# Side-chain swaps in a nanobody against thiol-disulfide oxidoreductase DCC

The starting design was a 113-residue nanobody modelled against the thiol-disulfide oxidoreductase DCC of Gammaproteobacteria.

Target sequence: MGNNNKKTIKVYYNSACPVCNAGIKNQKSKMANCEIDWKDVHTQLGIHNEVSPDLEFVRKRLHAVNEKGEIKVGIEAFEVIWRHSPNEHWKAKLISLPIIKQISIFLYNTFAWFLYKWNLRKHHW

Starting nanobody: DVQLQASGGGSVQAGGSLRLSCVASQNIADFSEVGWYRQVPGSQRERVALIAQEYTDYAGSVEGRFTISRDNAKNSIYLQMNNLKPEDSAVYYCRAFARTQYWGQGTQVTVSS

Predicted starting complex, target first:
């Protein structure tokens, strides 16, 4: 039986953020039979260097490595995840539309900014 | 082999402005992250600003005063520094990242009170 050695996508997240961790746990349940390498920058010291030398930036924005080995950040990281999620392909297509992509980036930046400030106030790391 | 050439440093009075430039030897669109760091002798390099795709981030100490930008046609990364303070005096390094880090040689910025 031939096994095709496709590159597994990688997702870099921060489990010290309770909201982020909950979102990742939910996403993992949707993709349980998928070959995803989930990398937690909070528990795996130094692993963030695979996508950015700036750990705090990886904590502020989701990072992923797609099947071609390209590093994607923020909304483009979500696109990679949704493209590989069995029932979420429509989300990947939707956020790839130019106007929707720009709106999504703005909303994500606003949400991520508030969330990051909240985490710092709570001293989660 | 990636080479980054930083320029635009110099001496300026407090409240003044400088514009740093960094020219890359290859297409800067190939990097997942580009940015500026600075270092005072005896200290570690600290992040000043970065661009990753559609996202920018600034150190709190420079937010509102510094603006990072890039021009893919010129393979250049810029840092516009306004309202400079003596504590901004440092060697400023441009950096690019794909799978490894690439650093420029640095350019000195000196702000007199």
């Amino acid at each position: 039986m031939g096994n095709n050695n496709k590159k597994t996508i990688k997702v870099y997240y921060n489990s010290a953020c309770p909201v982020c961790n909950a979102g990742i746990k939910n996403q993992k349940s949707k993709m349980a039979n998928c070959e995803i390498d989930w990398k937690d920058v909070h528990t795996q010291l130094g692993i963030h260097n695979e996508v950015s030398p700036d750990l705090e930036f990886v904590r502020k924005r989701l990072h992923a490595v797609n099947e071609k080995g390209e590093i994607k950040v923020g909304i483009e990281a979500f696109e990679v995840i949704w493209r590989h999620s069995p029932n979420e392909h429509w989300k990947a297509k939707l956020i790839s539309l130019p106007i929707i992509k720009q709106i999504s980036i703005f909303l994500y930046n606003t949400f991520a900014w508030f969330l990051y400030k909240w985490n710092l106030r709570k001293h989660h790391w | 082999d990636v080479q980054l050439q930083a320029s635009g440093g110099g001496s300026v009075q407090a409240g003044g402005s400088l514009r740093l430039s960094c020219v890359a030897s290859q297409n800067i669109a190939d990097f997942s992250e580009v940015g500026w760091y600075r270092q005072v002798p005896g200290s570690q390099r600290e992040r000043v600003a970065l661009i990753a795709q559609e996202y920018t981030d600034y150190a709190g100490s420079v937010e509102g005063r510094f603006t990072i930008s890039r021009d893919n046609a010129k393979n250049s990364i810029y840092l516009q520094m306004n309202n400079l303070k003596p504590e901004d005096s440092a060697v400023y390094y441009c950096r690019a990242f794909a799978r490894t880090q690439y650093w420029g040689q640095g350019t000195q910025v000196t702000v007199s009170s």

Every structure and binding outcome here came from computation, not measurement. Residues are numbered sequentially along each chain, without an antibody scheme.

The binder's CDR2 loop made most of the contacts, covering target F57 and the strand from I71 to V73 and reaching the helix bearing I105. CDR1 and CDR3 met at the target loop around S52 and P53, while framework R47 formed a salt bridge with target D54. Each mutant was made from the best design so far, called the template, and all swaps were in the binder.

## S32T and D57E

Binder S32 touched target I71, and binder D57 lay against target F57 while forming a salt bridge with K60. Swapping them for threonine and glutamate had a negative predicted effect. Both kept their contacts, and E57 added a salt bridge to target R61. Binder E54, however, now sat near target E76, and repulsion may have offset the new pairing.

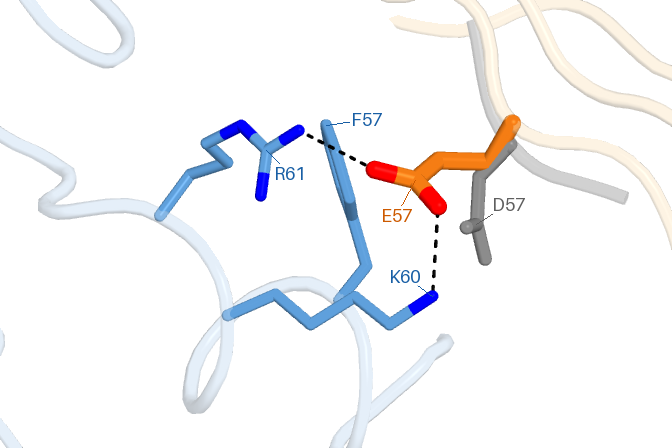
D57E beside target F57, K60 and R61, with the old side chain gray, the new one orange and target residues blue. The close-ups each come from a single predicted structure, whose polar contacts are dashed; the discussion ignores those that don't recur across predictions.

## Y55F

Binder Y55 touched target R61, V73, G74, I105, Y108 and N109, and hydrogen-bonded to the I75 backbone. Removing its hydroxyl brought a large predicted loss. Phenylalanine touched only target F57 and R61, suggesting that the hydroxyl had held the ring between strand and helix.

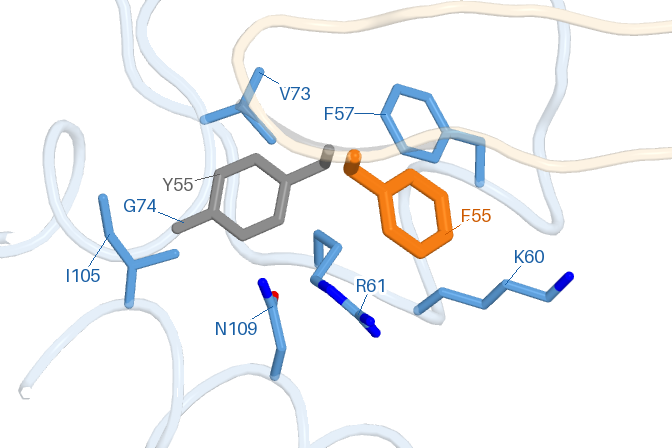
Y55F among target F57, R61, V73, I105 and N109.

## A52K and F97P

Binder A52 rested on target F57, and binder F97 covered target V51, S52 and P53. Lysine and proline in their places were predicted to diminish binding sharply. No reliable pose emerged, so contacts cannot explain the result, although a crowded charge or a distorted CDR3 is plausible.

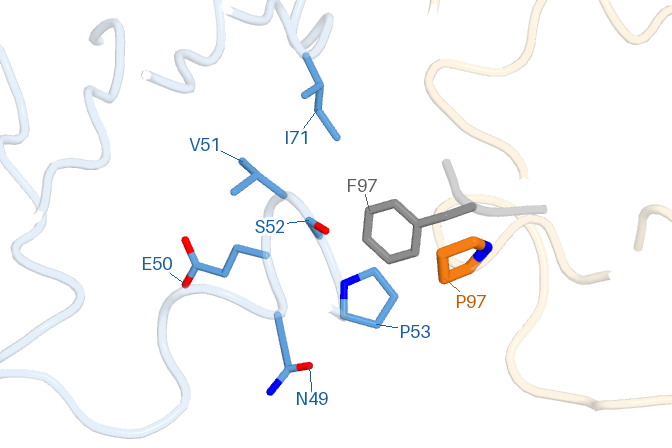
F97P overlaid on the template's pose, near target V51, S52 and P53.

## E33L, L50F and A52V

Three hydrophobic swaps replaced binder E33, which hydrogen-bonded to target S52, L50, which touched target D54 and F57, and A52, also on F57. The modelled interaction got weaker. L33 met target P53 without the hydrogen bond, F50 kept leucine's partners, and V52 added target V73. Binder Q53 and Y55 both lost contacts, so the added bulk may have displaced CDR2.

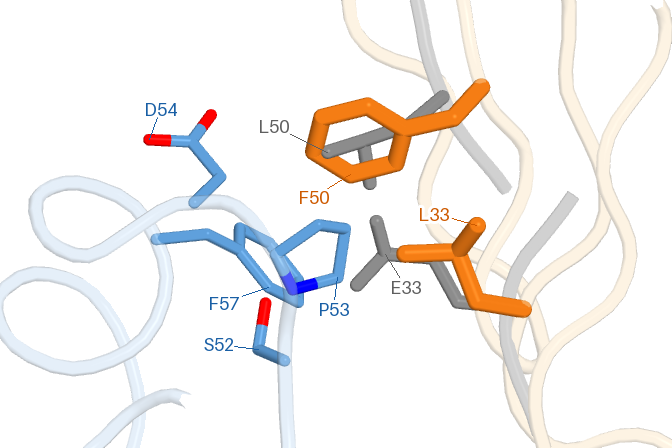
L50F and E33L beside target S52, P53, D54 and F57.

## S32N

Binder S32, next to target I71, became asparagine. Predicted binding was essentially unchanged, and the starting design remained the template. N32 touched the same isoleucine, which apparently accepted either small polar neighbour.

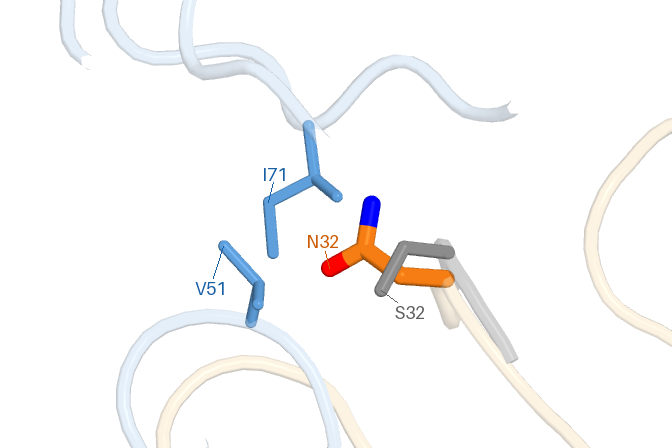
S32N near target V51 and I71.

## Q53N, Y55K and R95D

This mutant shortened binder Q53, which hydrogen-bonded to the target backbone at I71 and V73, put lysine in place of the widely connected Y55, and reversed the charge of R95 on target P53. The predicted effect was strongly negative. The nanobody could not be placed with confidence, perhaps because CDR2 had lost its hold on the target backbone.

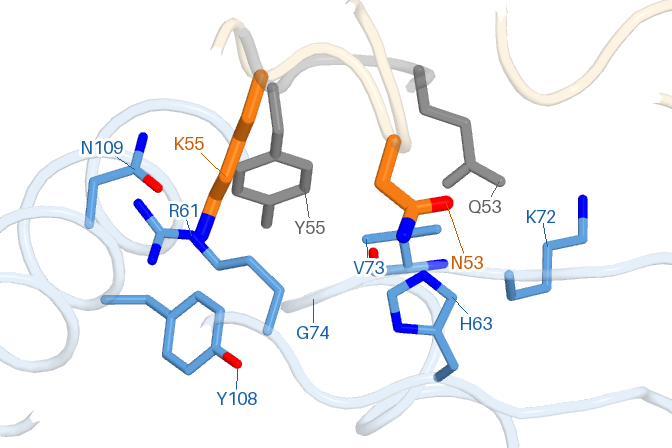
Y55K and Q53N overlaid on the template's pose, near target R61, K72, V73 and Y108.

## Y55K, D57F and F97Y

Here the same swap of binder Y55 came with phenylalanine for D57, the partner of target K60, and tyrosine for F97, which covered target V51 to P53. A large predicted loss followed. With no dependable pose, the cause stayed uncertain, though lysine near target K60 and R61 could have been repelled, especially without the neighbouring aspartate.

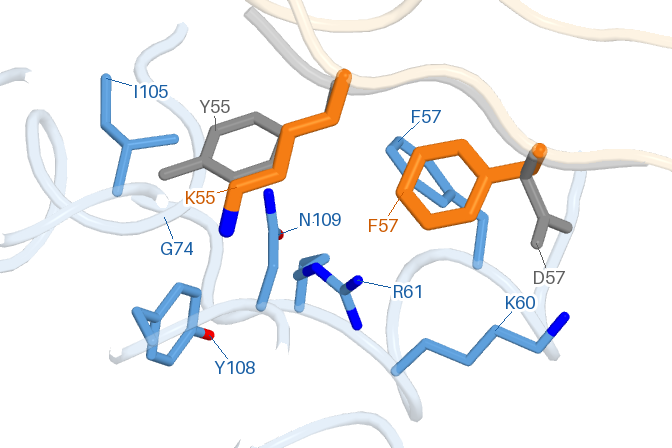
Y55K and D57F overlaid on the template's pose, near target F57, K60, R61 and Y108.

## Y55V and R95L

Valine replaced binder Y55, which reached from target R61 to the I105 helix, and leucine replaced binder R95 on target P53. The pair was predicted to boost binding and became the template. V55 touched only target F57 and R61, while L95 stayed on P53. Binder Y37 and R99 gained contacts with target D54 and I71, respectively. Leucine may have suited the nonpolar proline ring better than arginine, but this mutant alone could not separate the swaps.

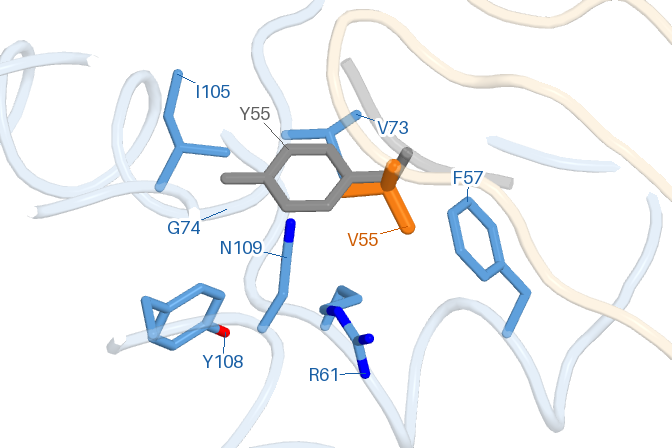
Y55V among target F57, R61, V73, I105 and Y108.

## D57N

Binder D57, still paired with target K60 and resting on F57, was swapped for its neutral amide. The modelled interaction weakened. N57 kept the contact with target F57 but lost K60. Since the size had hardly changed, the missing charge was the likely cause.

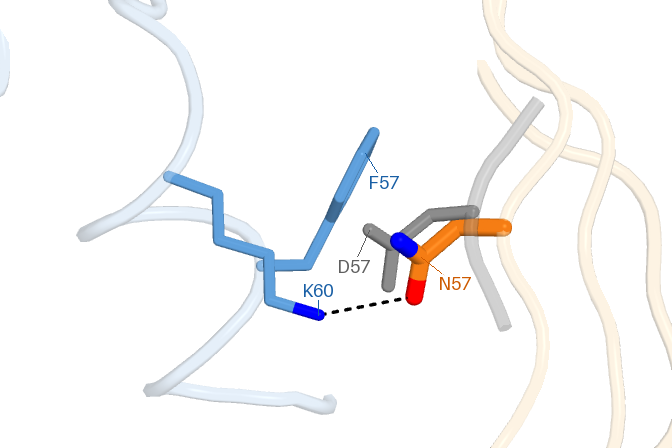
D57N beside target F57 and K60.

## E33Q, Q53M and L95Y

In the template, E33 hydrogen-bonded to target S52, Q53 held the target strand, and L95 touched target P53. Swapping in glutamine, methionine and tyrosine had a strongly negative predicted effect. The resulting pose was too uncertain to interpret, though methionine's inability to replace glutamine's hydrogen bonds may have contributed.

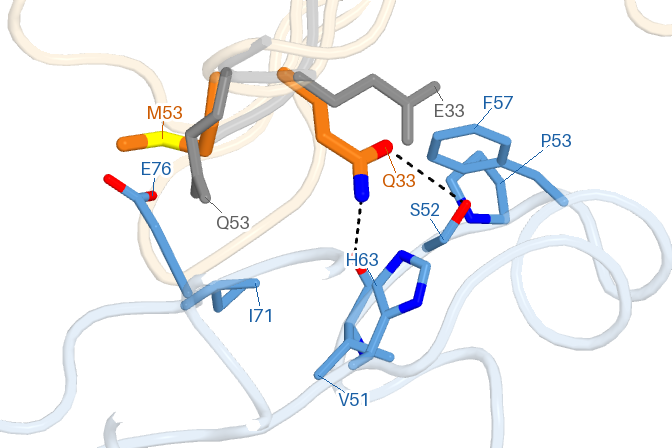
E33Q and Q53M with target S52, P53, F57, I71 and E76.

## L50M and F97E

Binder L50, on target F57, became methionine, and binder F97, now spanning target E50 to P53 and I71, became glutamate. The modelled interaction got much weaker, and no trustworthy pose was found. One possible reason was the trade of a broad ring for a negative charge near target E50.

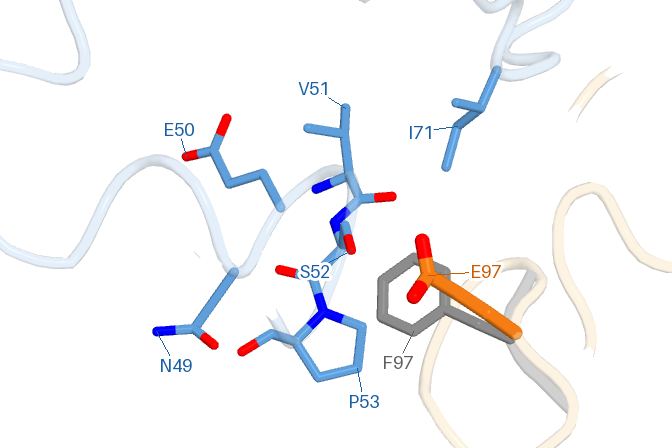
F97E overlaid on the template's pose, near target E50, V51, P53 and I71.

## V55Y

Binder V55, which touched target F57 and R61, was returned to tyrosine. The result was a predicted gain and a new template. The side chain recovered target V73, G74, I105, Y108 and N109, along with the hydrogen bond to I75. This template differed from the start only by R95L, so leucine was itself favorable and had evidently outweighed the cost of valine earlier.

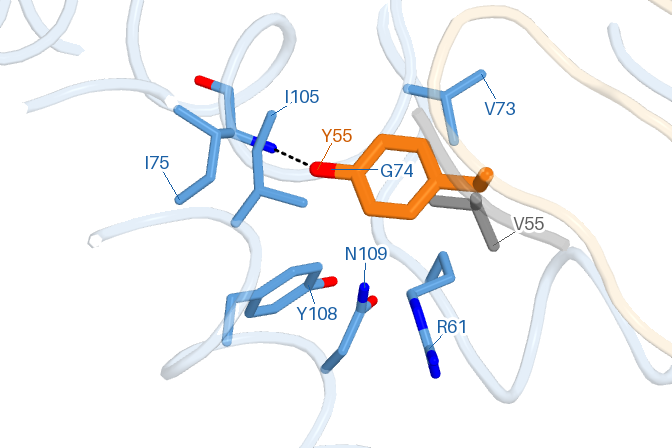
V55Y among target R61, V73, I75, I105, Y108 and N109.

## E54K and L95R

Binder E54 touched target I105 and formed a salt bridge with K101, although it also lay near target E76. It became lysine, while binder L95, on target P53, reverted to arginine. The predicted loss was large. K54 only grazed target Q102, and R95 stayed on P53. Losing the contacts at position 54 probably compounded the cost of giving up leucine.

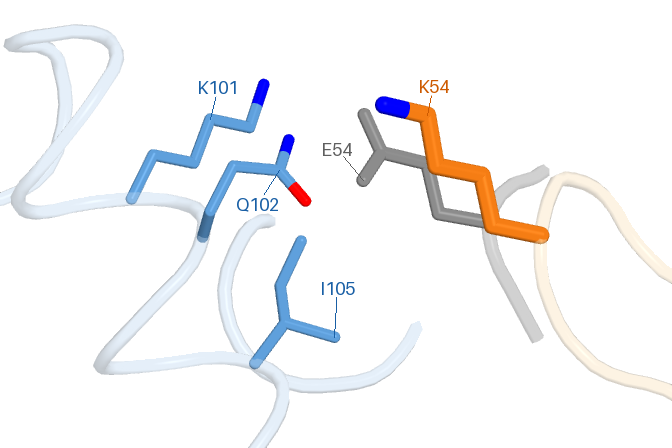
E54K beside target K101, Q102 and I105.

## Y55M

Methionine replaced binder Y55, which bridged the target's strand and helix. This swap was predicted to diminish binding. Like phenylalanine and valine, M55 reached only target F57 and R61, and binder Q53 also lost its hydrogen bond to target V73. Hydrophobic character alone seemed unable to do tyrosine's job.

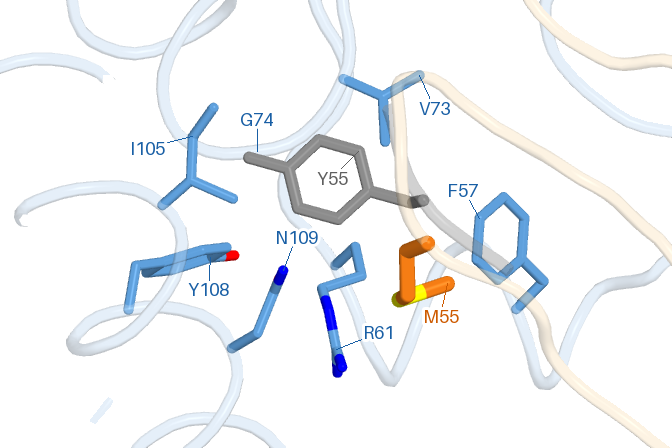
Y55M among target F57, R61, V73, I105 and Y108.

## S32N and E33A

Binder S32, on target I71, became asparagine, and binder E33, hydrogen-bonded to target S52, became alanine. Their predicted effect was negative. N32 kept its contact, but A33 merely brushed target P53. Because S32N alone had been neutral earlier, the lost hydrogen bond was the likelier cause.

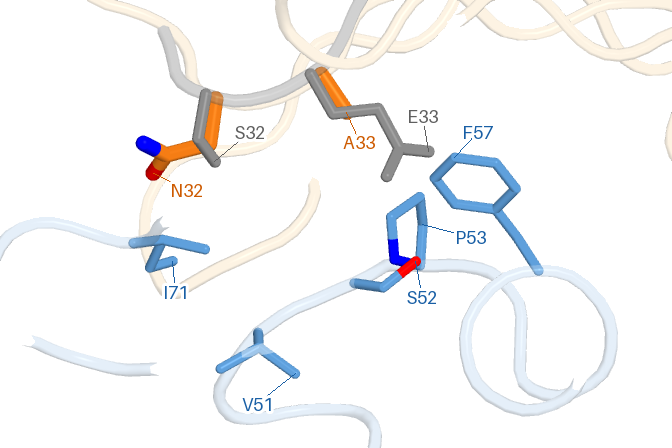
E33A and S32N near target S52, P53 and I71.

## S32N, E54Q and F97W

Asparagine again replaced binder S32 on target I71, glutamine replaced E54 near target E76, K101 and I105, and tryptophan replaced F97 on target V51 to P53. The modelled interaction got stronger, and all three swaps entered the template.

W97 extended to target E50 and I71, while N32 stayed on I71. Q54 kept target I105, shedding both the salt bridge and the like-charge pairing. Binder E63 also gained a hydrogen bond to target W113. Broader ring packing and reduced repulsion may both have helped, but neither was isolated.

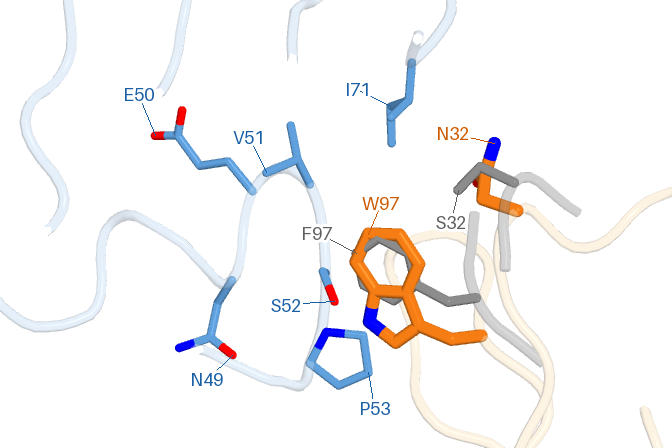
F97W and S32N beside target E50, V51, S52, P53 and I71.

## L50F

Binder L50, lying against target D54 and F57, was swapped for phenylalanine, this time alone. A large predicted loss resulted. F50 touched only target F57, while binder N32 lost target I71 and binder Y55 lost target G74. As in the earlier mutant containing this swap, contacts suffered elsewhere, suggesting that the ring was too bulky for the nanobody to seat properly.

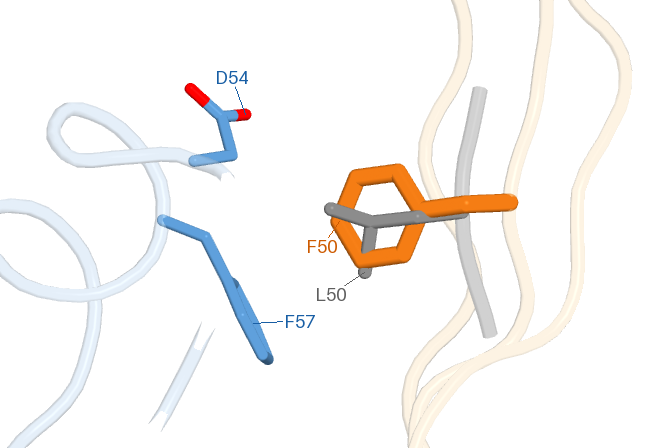
L50F beside target D54 and F57.

## W97L

Leucine replaced binder W97, which covered target E50 to P53 and I71. The swap was predicted to diminish binding greatly, and the template kept tryptophan. L97 retained only target I71, and new contacts from binder Y37 and Q101 did not compensate. Leucine was probably too small to cover this stretch.

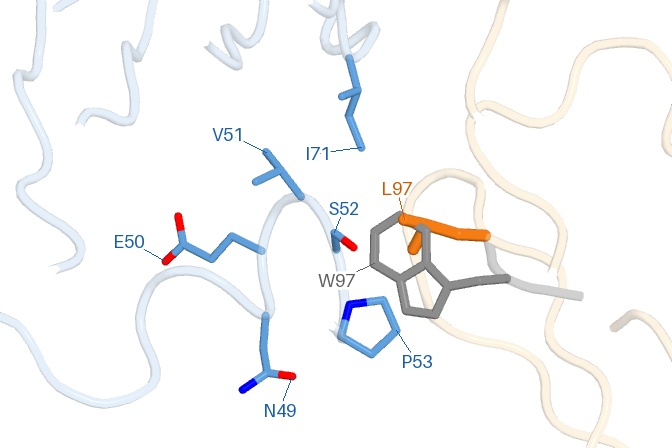
W97L beside target E50, V51, S52, P53 and I71.

## What this target wants from a binder

The best design carried S32N, E54Q, R95L and F97W. It had a confidently modelled interface and a large predicted gain over the start.

Final nanobody: DVQLQASGGGSVQAGGSLRLSCVASQNIADFNEVGWYRQVPGSQRERVALIAQQYTDYAGSVEGRFTISRDNAKNSIYLQMNNLKPEDSAVYYCLAWARTQYWGQGTQVTVSS

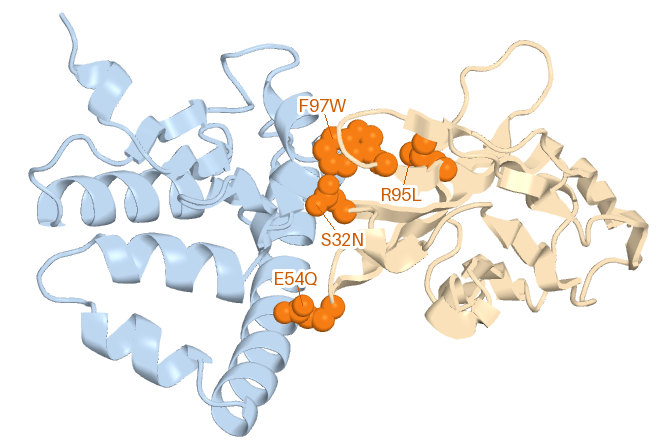
The final complex, with the target pale blue, the binder pale orange and side chains that differ from the start as orange spheres.

The predictions favored two aromatic anchors on the binder: tyrosine at 55, hydrogen-bonded to the target's I75 backbone, and a broad ring at 97, tryptophan in the best design, across target E50 to P53. They also preferred leucine to arginine at 95 against target P53, leucine at 50 against target F57, and aspartate at 57 opposite target K60.

Evidence from combined swaps was less direct, but supported keeping the hydrogen bonds of binder E33 and Q53 and a small residue at 52. Binder position 32 accepted serine or asparagine, and 54 accommodated neutral glutamine.

The predictions argued against phenylalanine at binder position 50, replacing tyrosine at 55, neutralizing 57 or shrinking 97. Lysine at 52, 54 or 55 and acidic residues at 95 or 97 also looked risky, though each appeared only alongside other swaps.